# Reading a minibinder's interface with a DUF4878 protein

The target, a bacterial DUF4878 domain-containing protein: MKTRGLISRQVGSYGAATVLSVLTLAVFAYSKDTGPESTVRRYHQSIIDGEISDLAKVTIGTDGAQEQLRMIVTGALRQSEGVTLGRVRQDGREAYADVVYVLPGGRGMTTLRFMVRKPNLKWKIDSEGTLRLLSRMNQFE

The starting binder, 70 residues long: QTETIEISKEELQTIADLFRKANGEDPDARIVKATAEARKSKKGTAYYAFFILEKNGEETAWWLIKRRPQ

The two are predicted to dock like this:
């Protein structure tokens, strides 16, 4: 549940301030594991780590839509030095989460907006909805 | 499948710099907490970071993943 290595690094550097920082981040990590922010994080983490079975646990939609989105994100990740959460807007059981892909060498960044839904107890990326958002942004694809 | 590796303060600072670049250099927002770990998987090493930003007295939580190209 908690991130490994977090505590040993922080404590080994600076005493009480380091300990307080670790506790704050542990509470944040725990509280964010169930939201749309965590869903998009796990999606990207699964691709980066090569855990395809974990990918299916956080997406919905047709197999074709899921595959197409995975190919798009994989391409974005291959060209990026890092990926981070952007703005999130949640309205009930639906959310839009921006994910920012940072290009190396100051070449700028690209933002993709993910549609995330909670059809039952867990948040999942709506692959078809996300692809529709991408099509509206890029009418010449 | 994945292994967690300790990271240095210098590596954490580099990751924090990347986060600030990606989320804008908003003068009204600052990172008040940061932590990260490196995870080694069959696809290579990636850094997984979490940040708390403070803006106008409100704290919000963010994540970042940094890959090593290979």
């Amino acid at each position: 549940m908690k991130t490994r290595g977090l505590i040993s690094r922080q404590v080994g550097s600076y005493g009480a301030a380091t300990v307080l920082s670790v506790l704050t981040l542990a509470v944040f990590a725990y509280s964010k594991d169930t939201g749309p922010e965590s869903t998009v994080r796990r999606y990207h983490q699964s691709i980066i780590d090569g855990e395809i079975s974990d990918l299916a646990k956080v997406t919905i939609g047709t197999d074709g839509a899921q595959e197409q989105l995975r190919m798009i994100v994989t391409g974005a990740l291959r060209q990026s030095e890092g990926v981070t959460l952007g703005r999130v807007r949640q309205d009930g059981r639906e959310a839009y989460a921006d994910v920012v892909y940072v290009l190396p060498g100051g070449r700028g960044m690209t933002t993709l907006r993910f549609m995330v839904r909670k059809p039952n107890l867990k948040w999942k990326i709506d692959s078809e909805g996300t692809l529709r958002l991408l099509s509206r942004m890029n009418q010449f694809e | 499948q994945t292994e967690t590796i300790e990271i240095s303060k210098e590596e954490l600072q580099t990751i924090a710099d990347l986060f600030r670049k990606a989320n804008g250099e908003d003068p009204d927002a600052r990172i008040v907490k940061a932590t990260a770990e490196a995870r080694k998987s069959k696809k290579g090493t990636a850094y997984y970071a979490f940040f708390i930003l403070e803006k106008n007295g409100e704290e919000t939580a963010w994540w970042l993943i940094k890959r090593r190209p290979q």

The target site combines helical residues, including Phe28, Arg41, Gln45, Ile48 and Asp49, with a strand running from Glu81 to Gly86. The binder's strand 4 pairs with that strand, while its other strands, a loop and helix 1 meet the surrounding surface.

Every structure and binding outcome here comes from computation, not measurement. Each candidate is compared with the baseline, the best design so far.

## The binder's sheet and loops

Problem: How does predicted binding shift, if at all, with p.Ser8Asp, p.Ala34Ser and p.Ile65Phe?

Solution: Sharply downward, with no reliable pose. Binder Ser8 and Ala34 make no lasting contact, but Ile65 rests against target Gln45, Ile48 and Val83 and pairs its backbone with Val83. A phenyl ring may be too bulky there, although the other mutations could contribute.

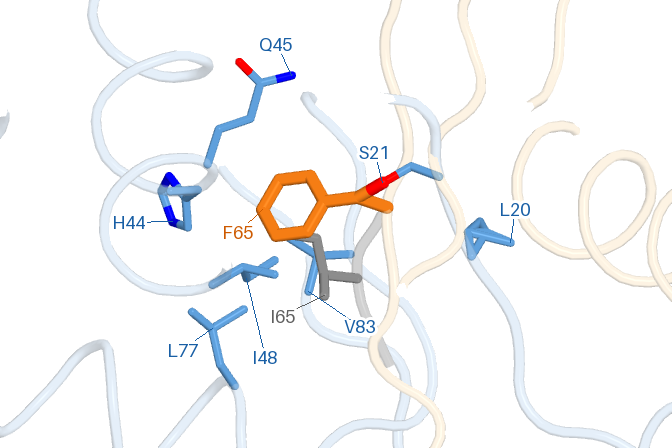
Binder p.Ile65Phe near target Gln45, Ile48 and Val83, with the old side chain gray, the new one orange and target residues blue. These views use one predicted model apiece and draw its polar contacts as dashes; a bond that most other predictions lack is treated as absent in the text.

Problem: Is the candidate with p.Ala22His, p.Lys42Asn and p.Tyr48Trp a predicted improvement or regression?

Solution: A large regression, without a dependable placement. In the baseline, binder Ala22 grazes target Thr84 and Val102, Lys42 meets Gly50, and Tyr48 lies on Gln45 while hydrogen bonding to Asp49. Histidine and tryptophan both need more room, so crowding is plausible at either position.

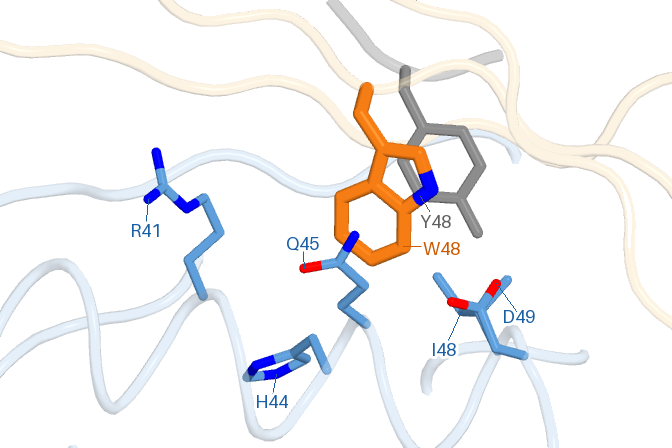
Binder p.Tyr48Trp near target Arg41, Gln45 and Asp49.

Problem: Is predicted binding gained or reduced with p.Ile7Tyr, p.Ser41Tyr and p.Ile52Tyr?

Solution: Greatly reduced, and the pose becomes uncertain. Binder Ile7 only brushes target Arg9, Ser41 sits against Asp49, and Ile52 covers Leu25 and Phe28. Any of the new rings might be hard to accommodate.

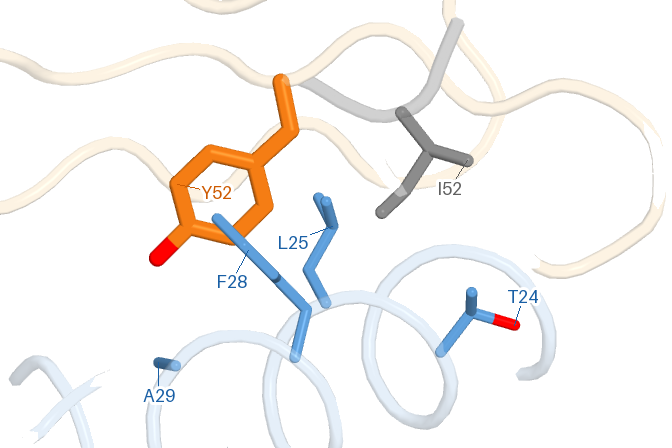
Binder p.Ile52Tyr, laid onto the baseline pose, near target Leu25 and Phe28.

Problem: What's the predicted verdict on p.Lys33Ala, p.Ala36Gln and p.Lys43Ala?

Solution: Unfavorable, with much weaker binding expected. Binder Lys33 lies along target Thr24 and Leu25, and Lys43 along Asp49 and Gly50; the alanines merely graze Thr24 and Ile48, respectively. Gln36 drops a faint contact with target Arg9. As the binder moves, its Thr35 finds Phe28, but Ile52, Ala61 and Ile65 lose Leu25, Phe28 and Gln45 in turn. The long lysine side chains may supply useful contact surface.

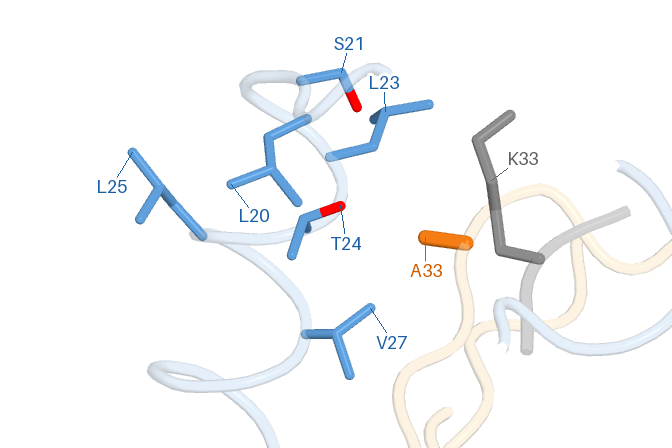
Binder p.Lys33Ala near target Thr24 and Leu25.

## Strand 4 and its surroundings

Problem: Could you tell me whether p.Ala36Met, p.Ala61Ile and p.Trp63Tyr together lose or gain predicted affinity?

Solution: They lose a great deal, leaving no trustworthy pose. Binder Trp63 nestles among target Val40, Arg41, Val83, Thr84, Leu85 and Val99, and hydrogen bonds to the Glu37 backbone. Tyrosine probably cannot reproduce that fit. Isoleucine may also crowd target Phe28 and Lys32, which Ala61 contacts, while position 36 starts out nearly clear of the target.

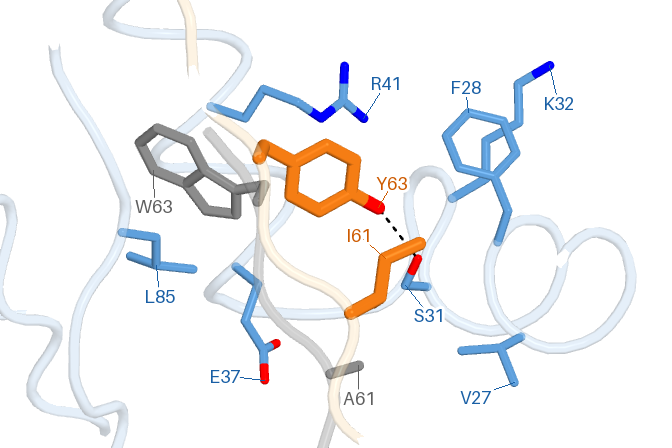
Binder p.Trp63Tyr and p.Ala61Ile near target Phe28, Lys32, Glu37, Arg41 and Leu85.

Problem: What do p.Lys33Arg, p.Ser41Asn and p.Ile65Phe do to modelled binding?

Solution: They impair it severely, and the binder cannot be placed with confidence. Larger side chains replace those facing target Thr24 and Leu25, Asp49, and Ile48 and Val83, respectively. Binder Phe65 recurs with different companions, which strengthens the suspicion of crowding without proving it.

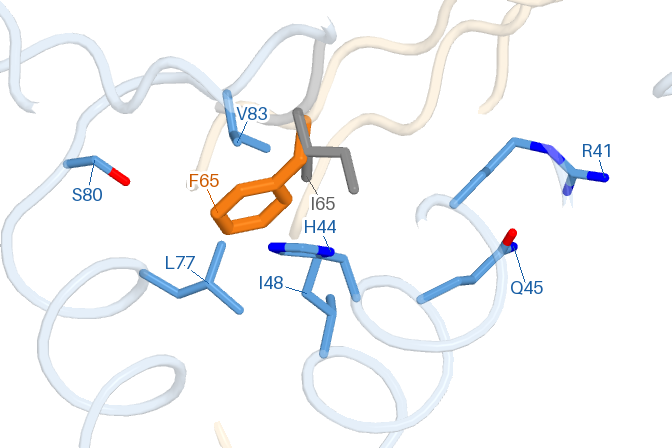
Binder p.Ile65Phe near target Gln45, Ile48 and Val83.

Problem: Which way does predicted binding move with p.Lys21Tyr, p.Lys42Asp and p.Arg67Lys?

Solution: It hardly moves, and the baseline stays. Binder Tyr21 keeps target Val102 and adds Met109, while Asp42 lets go of Gly50. Lys67 trades contact with target Ile48 for hydrogen bonds to the Leu77 and Ser80 backbone, still pairing with Glu81. In an altered pose, binder Thr35 gains Phe28, Ile52 loses Leu25, and Ala61 loses Phe28 and Lys32. Gains and losses may cancel.

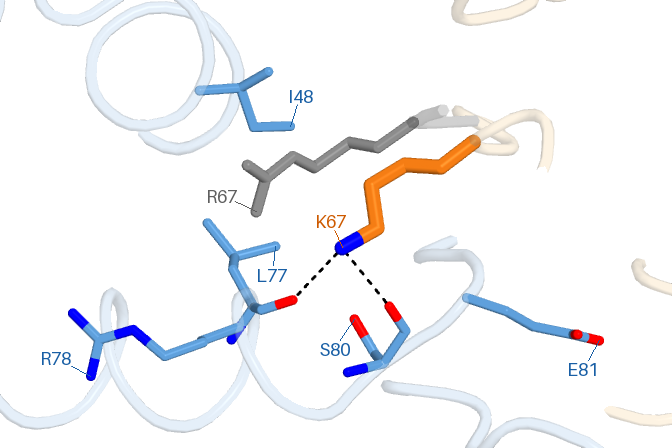
Binder p.Arg67Lys near target Leu77, Ser80 and Glu81.

Problem: Do p.Glu37His, p.Leu64His and p.Ile65Val make a predicted improvement or a regression?

Solution: A steep regression, with no credible pose. Binder Glu37 has no regular partner, but Leu64 leans on target Thr84. Histidine makes that spot more polar, and valine offers one carbon less to target Gln45, Ile48 and Val83. Either could loosen the paired strands.

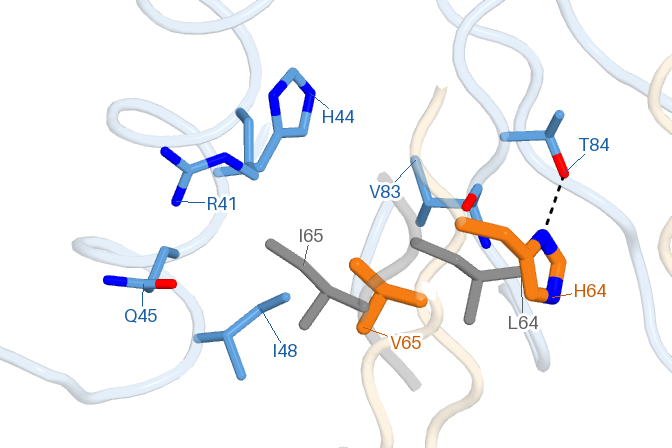
Binder p.Ile65Val and p.Leu64His near target Ile48, Val83 and Thr84.

Problem: Is binding expected to be gained or reduced with p.Thr4Ile, p.Ile7Phe and p.Lys43Gln?

Solution: Much reduced, with the placement unresolved. Only binder Lys43 has substantial contacts to lose, at target Asp49 and Gly50, and glutamine removes a positive charge from that acidic neighborhood. Effects of the other mutations on the binder's fold cannot be excluded.

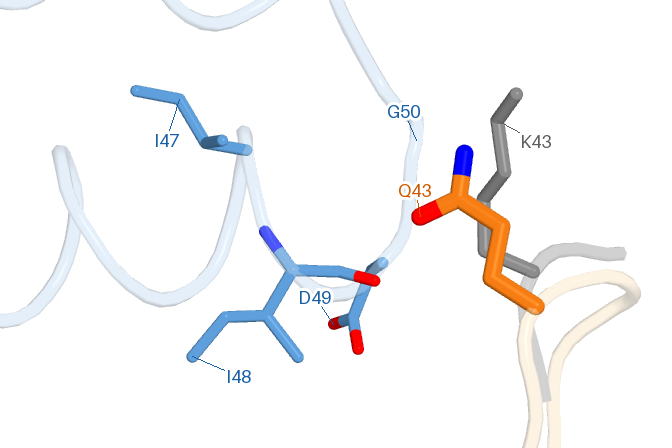
Binder p.Lys43Gln near target Asp49 and Gly50.

## The sheet face and helix 1

Problem: What's the computed binding verdict on p.Tyr48Leu, p.Ala61Ser and p.Trp62Ser?

Solution: Favorable: predicted binding is stronger, and all three mutations enter the baseline. Binder Leu48 contacts target Arg41 instead of Gln45 and Asp49. Ser61 leaves Phe28 and Lys32 and just brushes Leu85. Ser62 hydrogen bonds to the Leu85 backbone, where tryptophan rested on Leu85 and Gly86. The binder resettles, its Lys33 gaining Phe28 while Ile52 loses Leu25 and Ile65 loses Val83. Less bulk may allow a better seating, but no mutation earns the credit alone.

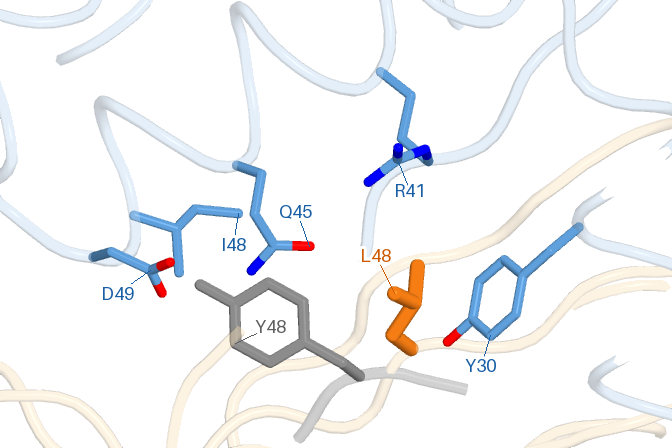
Binder p.Tyr48Leu near target Arg41, Gln45 and Asp49.

Problem: Does the candidate with p.Thr2Val, p.Leu18Tyr and p.Thr60Ser lose or gain predicted affinity?

Solution: It gains substantially and becomes the baseline. Binder Tyr18 keeps leucine's contacts with target Glu81 and Val102 and adds a hydrogen bond to Glu81. Val2 comes faintly within reach of Asp49, and position 60 stays off the target. With the pose adjusted, binder Asn23 hydrogen bonds to Thr84 and Ile65 regains Val83. A ring with a hydroxyl seems suited to this mixed acidic and nonpolar patch, though its contribution is not isolated.

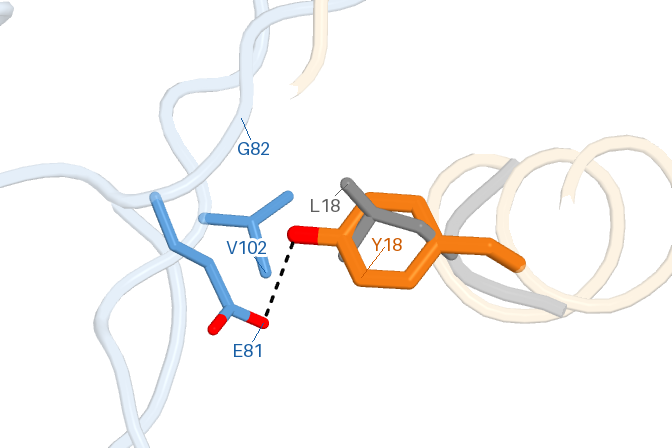
Binder p.Leu18Tyr near target Glu81, Gly82 and Val102.

Problem: What do p.Phe50Arg, p.Glu59Leu and p.Arg67Lys do to predicted binding?

Solution: They leave it about unchanged and are not kept. Binder Phe50 lies against target Lys32 and Arg41, whereas Arg50 brings a like charge close to Arg41. Possibly in compensation, Leu59 finds target Phe28 and Val2 settles on Asp49. Lys67 preserves the hydrogen bonds that Arg67 now makes to the Leu77 and Ser80 backbone, and adds Arg78.

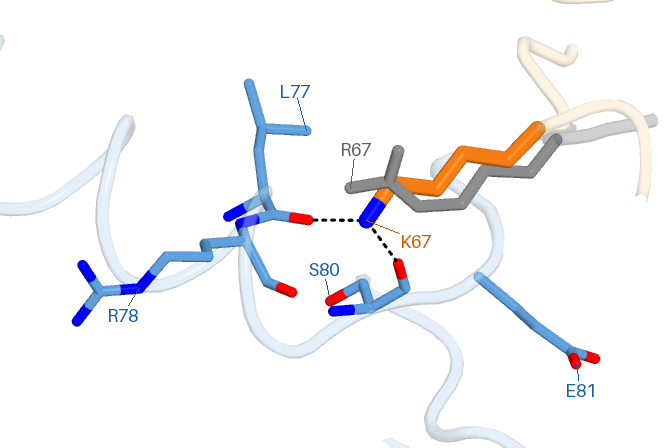
Binder p.Arg67Lys near target Leu77, Arg78, Ser80 and Glu81.

## Around the target's strand

Problem: How does modelled binding shift with p.Tyr18Phe, p.Ser41His and p.Leu64His?

Solution: Far downward. Binder Phe18 retains target Val102 but loses Glu81, and His41 only skims Ile48 and Asp49, where serine sat against Asp49. His64 keeps Thr84 and adds Gly82 and a hydrogen bond to the Val83 backbone. However, the binder moves, and its Asn23, Lys42 and Lys43 lose Thr84, Gly50 and Asp49, respectively. Local gains apparently cannot offset a disturbed loop and helix.

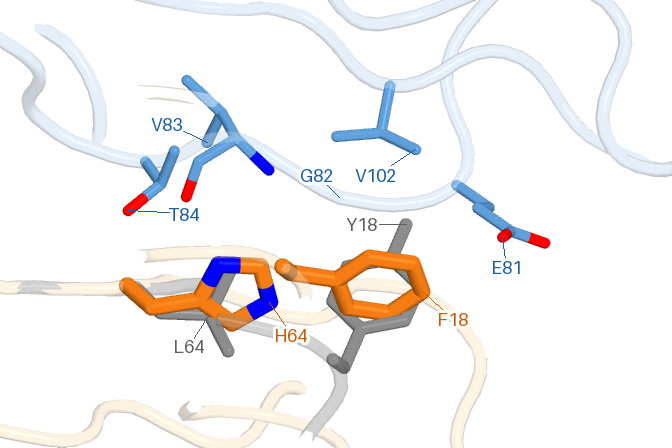
Binder p.Tyr18Phe and p.Leu64His near target Glu81, Val83, Thr84 and Val102.

Problem: Are p.Ser41Gln, p.Ser62Asp and p.Ile65Val together a predicted improvement or regression?

Solution: A major regression, with no convincing pose. Glutamine adds bulk beside target Asp49, and aspartate puts a charge where binder Ser62 bonds to the Leu85 backbone. Valine again shortens the side chain facing target Ile48 and Val83. Any of these could be responsible.

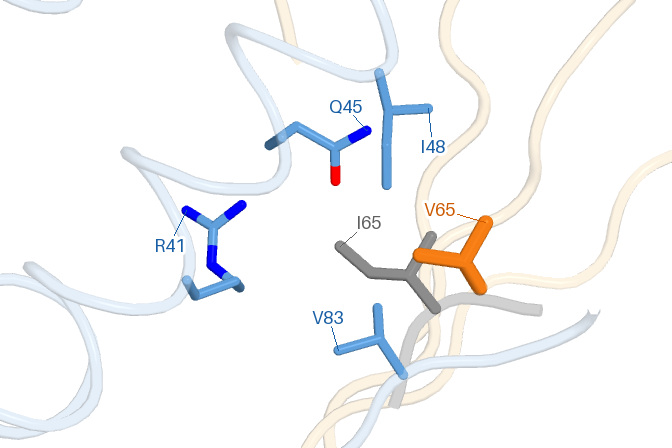
Binder p.Ile65Val, laid onto the baseline pose, near target Gln45, Ile48 and Val83.

Problem: Is predicted binding gained or reduced with p.Tyr18Phe, p.Thr45Leu and p.Ser62Tyr?

Solution: Neither, so the baseline stands. Binder Phe18 contacts target Glu81, Gly82 and Val102 without the hydrogen bond, Tyr62 rests on Leu85 instead of bonding to it, and position 45 remains unengaged. Binder Trp63 gains His44 and Val99, and Lys66 forms a salt bridge with Glu81, while Asn23 loses Thr84 and Ile65 loses Val83. The Tyr18 hydroxyl thus looks dispensable in this combination.

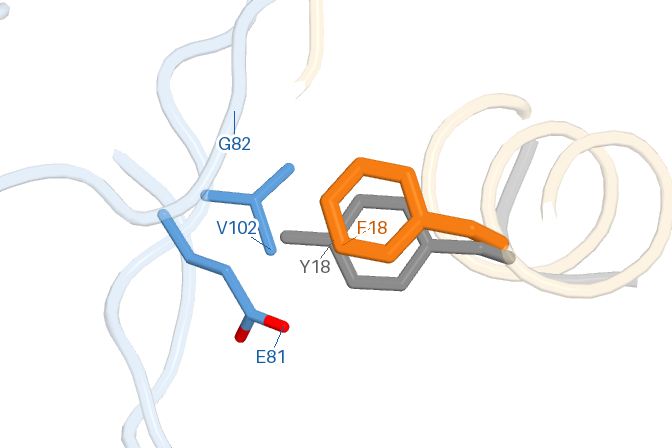
Binder p.Tyr18Phe near target Glu81, Gly82 and Val102.

Problem: What's the predicted verdict on p.Lys33Met, p.Phe50Leu and p.Leu64Ile?

Solution: Unfavorable, by a wide margin. Binder Met33 gives up target Phe28 for glancing contacts with Ile7, Leu20 and Thr24. Leu50 meets Phe28 instead of Lys32 and Arg41, while Ile64 keeps Thr84. In the changed pose, binder Val2 gains Asp49 and Lys42 loses Gly50. These exchanges do not clearly explain so large a drop.

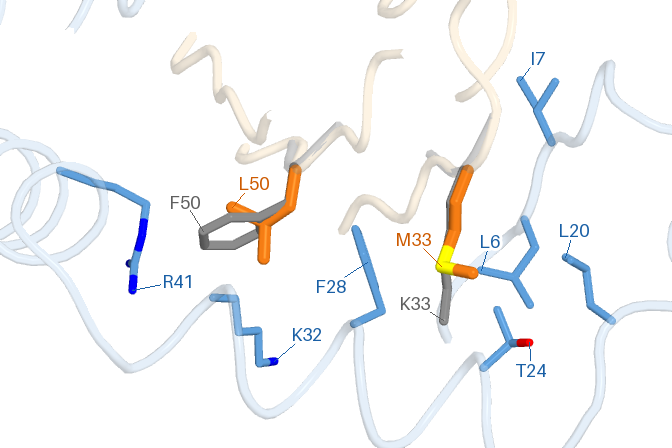
Binder p.Lys33Met and p.Phe50Leu, with the old binder laid onto the new pose, near target Thr24, Phe28, Lys32 and Arg41.

## The assembled interface

The best design carries p.Thr2Val, p.Leu18Tyr, p.Tyr48Leu, p.Thr60Ser, p.Ala61Ser and p.Trp62Ser. It is predicted to bind far better than the start, with a confidently modelled interface.

Its sequence: QVETIEISKEELQTIADYFRKANGEDPDARIVKATAEARKSKKGTAYLAFFILEKNGEESSSWLIKRRPQ

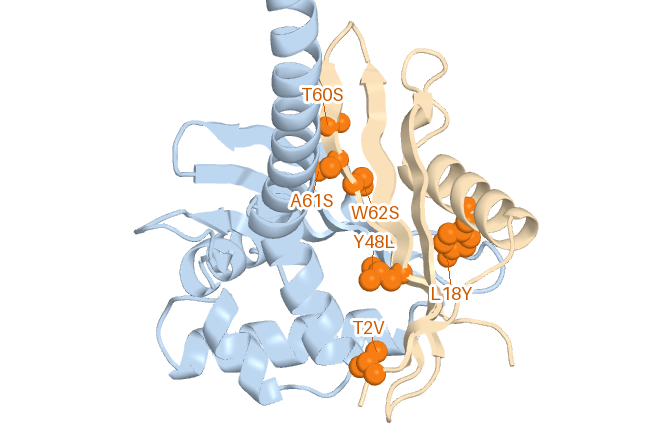
The final complex, with the target pale blue, the binder pale orange and side chains that differ from the start as orange spheres.

What does this target want? Mutations always come in groups here, so each preference is an inference. The predictions favor a binder strand paired with target Glu81, Val83 and Leu85. That strand carries tryptophan at 63, leucine at 64, isoleucine at 65, and arginine or lysine at 67 to reach the target backbone at Leu77 and Ser80.

Around this core, they favor an aromatic ring at binder position 18, over target Glu81 and Val102, and the combination of Leu48, Ser61 and Ser62, although tyrosine at 62 can be tolerated. Binder Lys33 and Ile52 cover target Phe28, and Phe50 meets Lys32 and Arg41. Near the acidic target Asp49 and Glu51, the favored arrangement is a small Ser41 among basic Arg39, Lys42 and Lys43.

The predictions argue against enlarging binder Ser41, making Ile65 bigger or smaller, and replacing Lys33, Lys43, Trp63 or Leu64, since every candidate that does so is computed to bind much more weakly.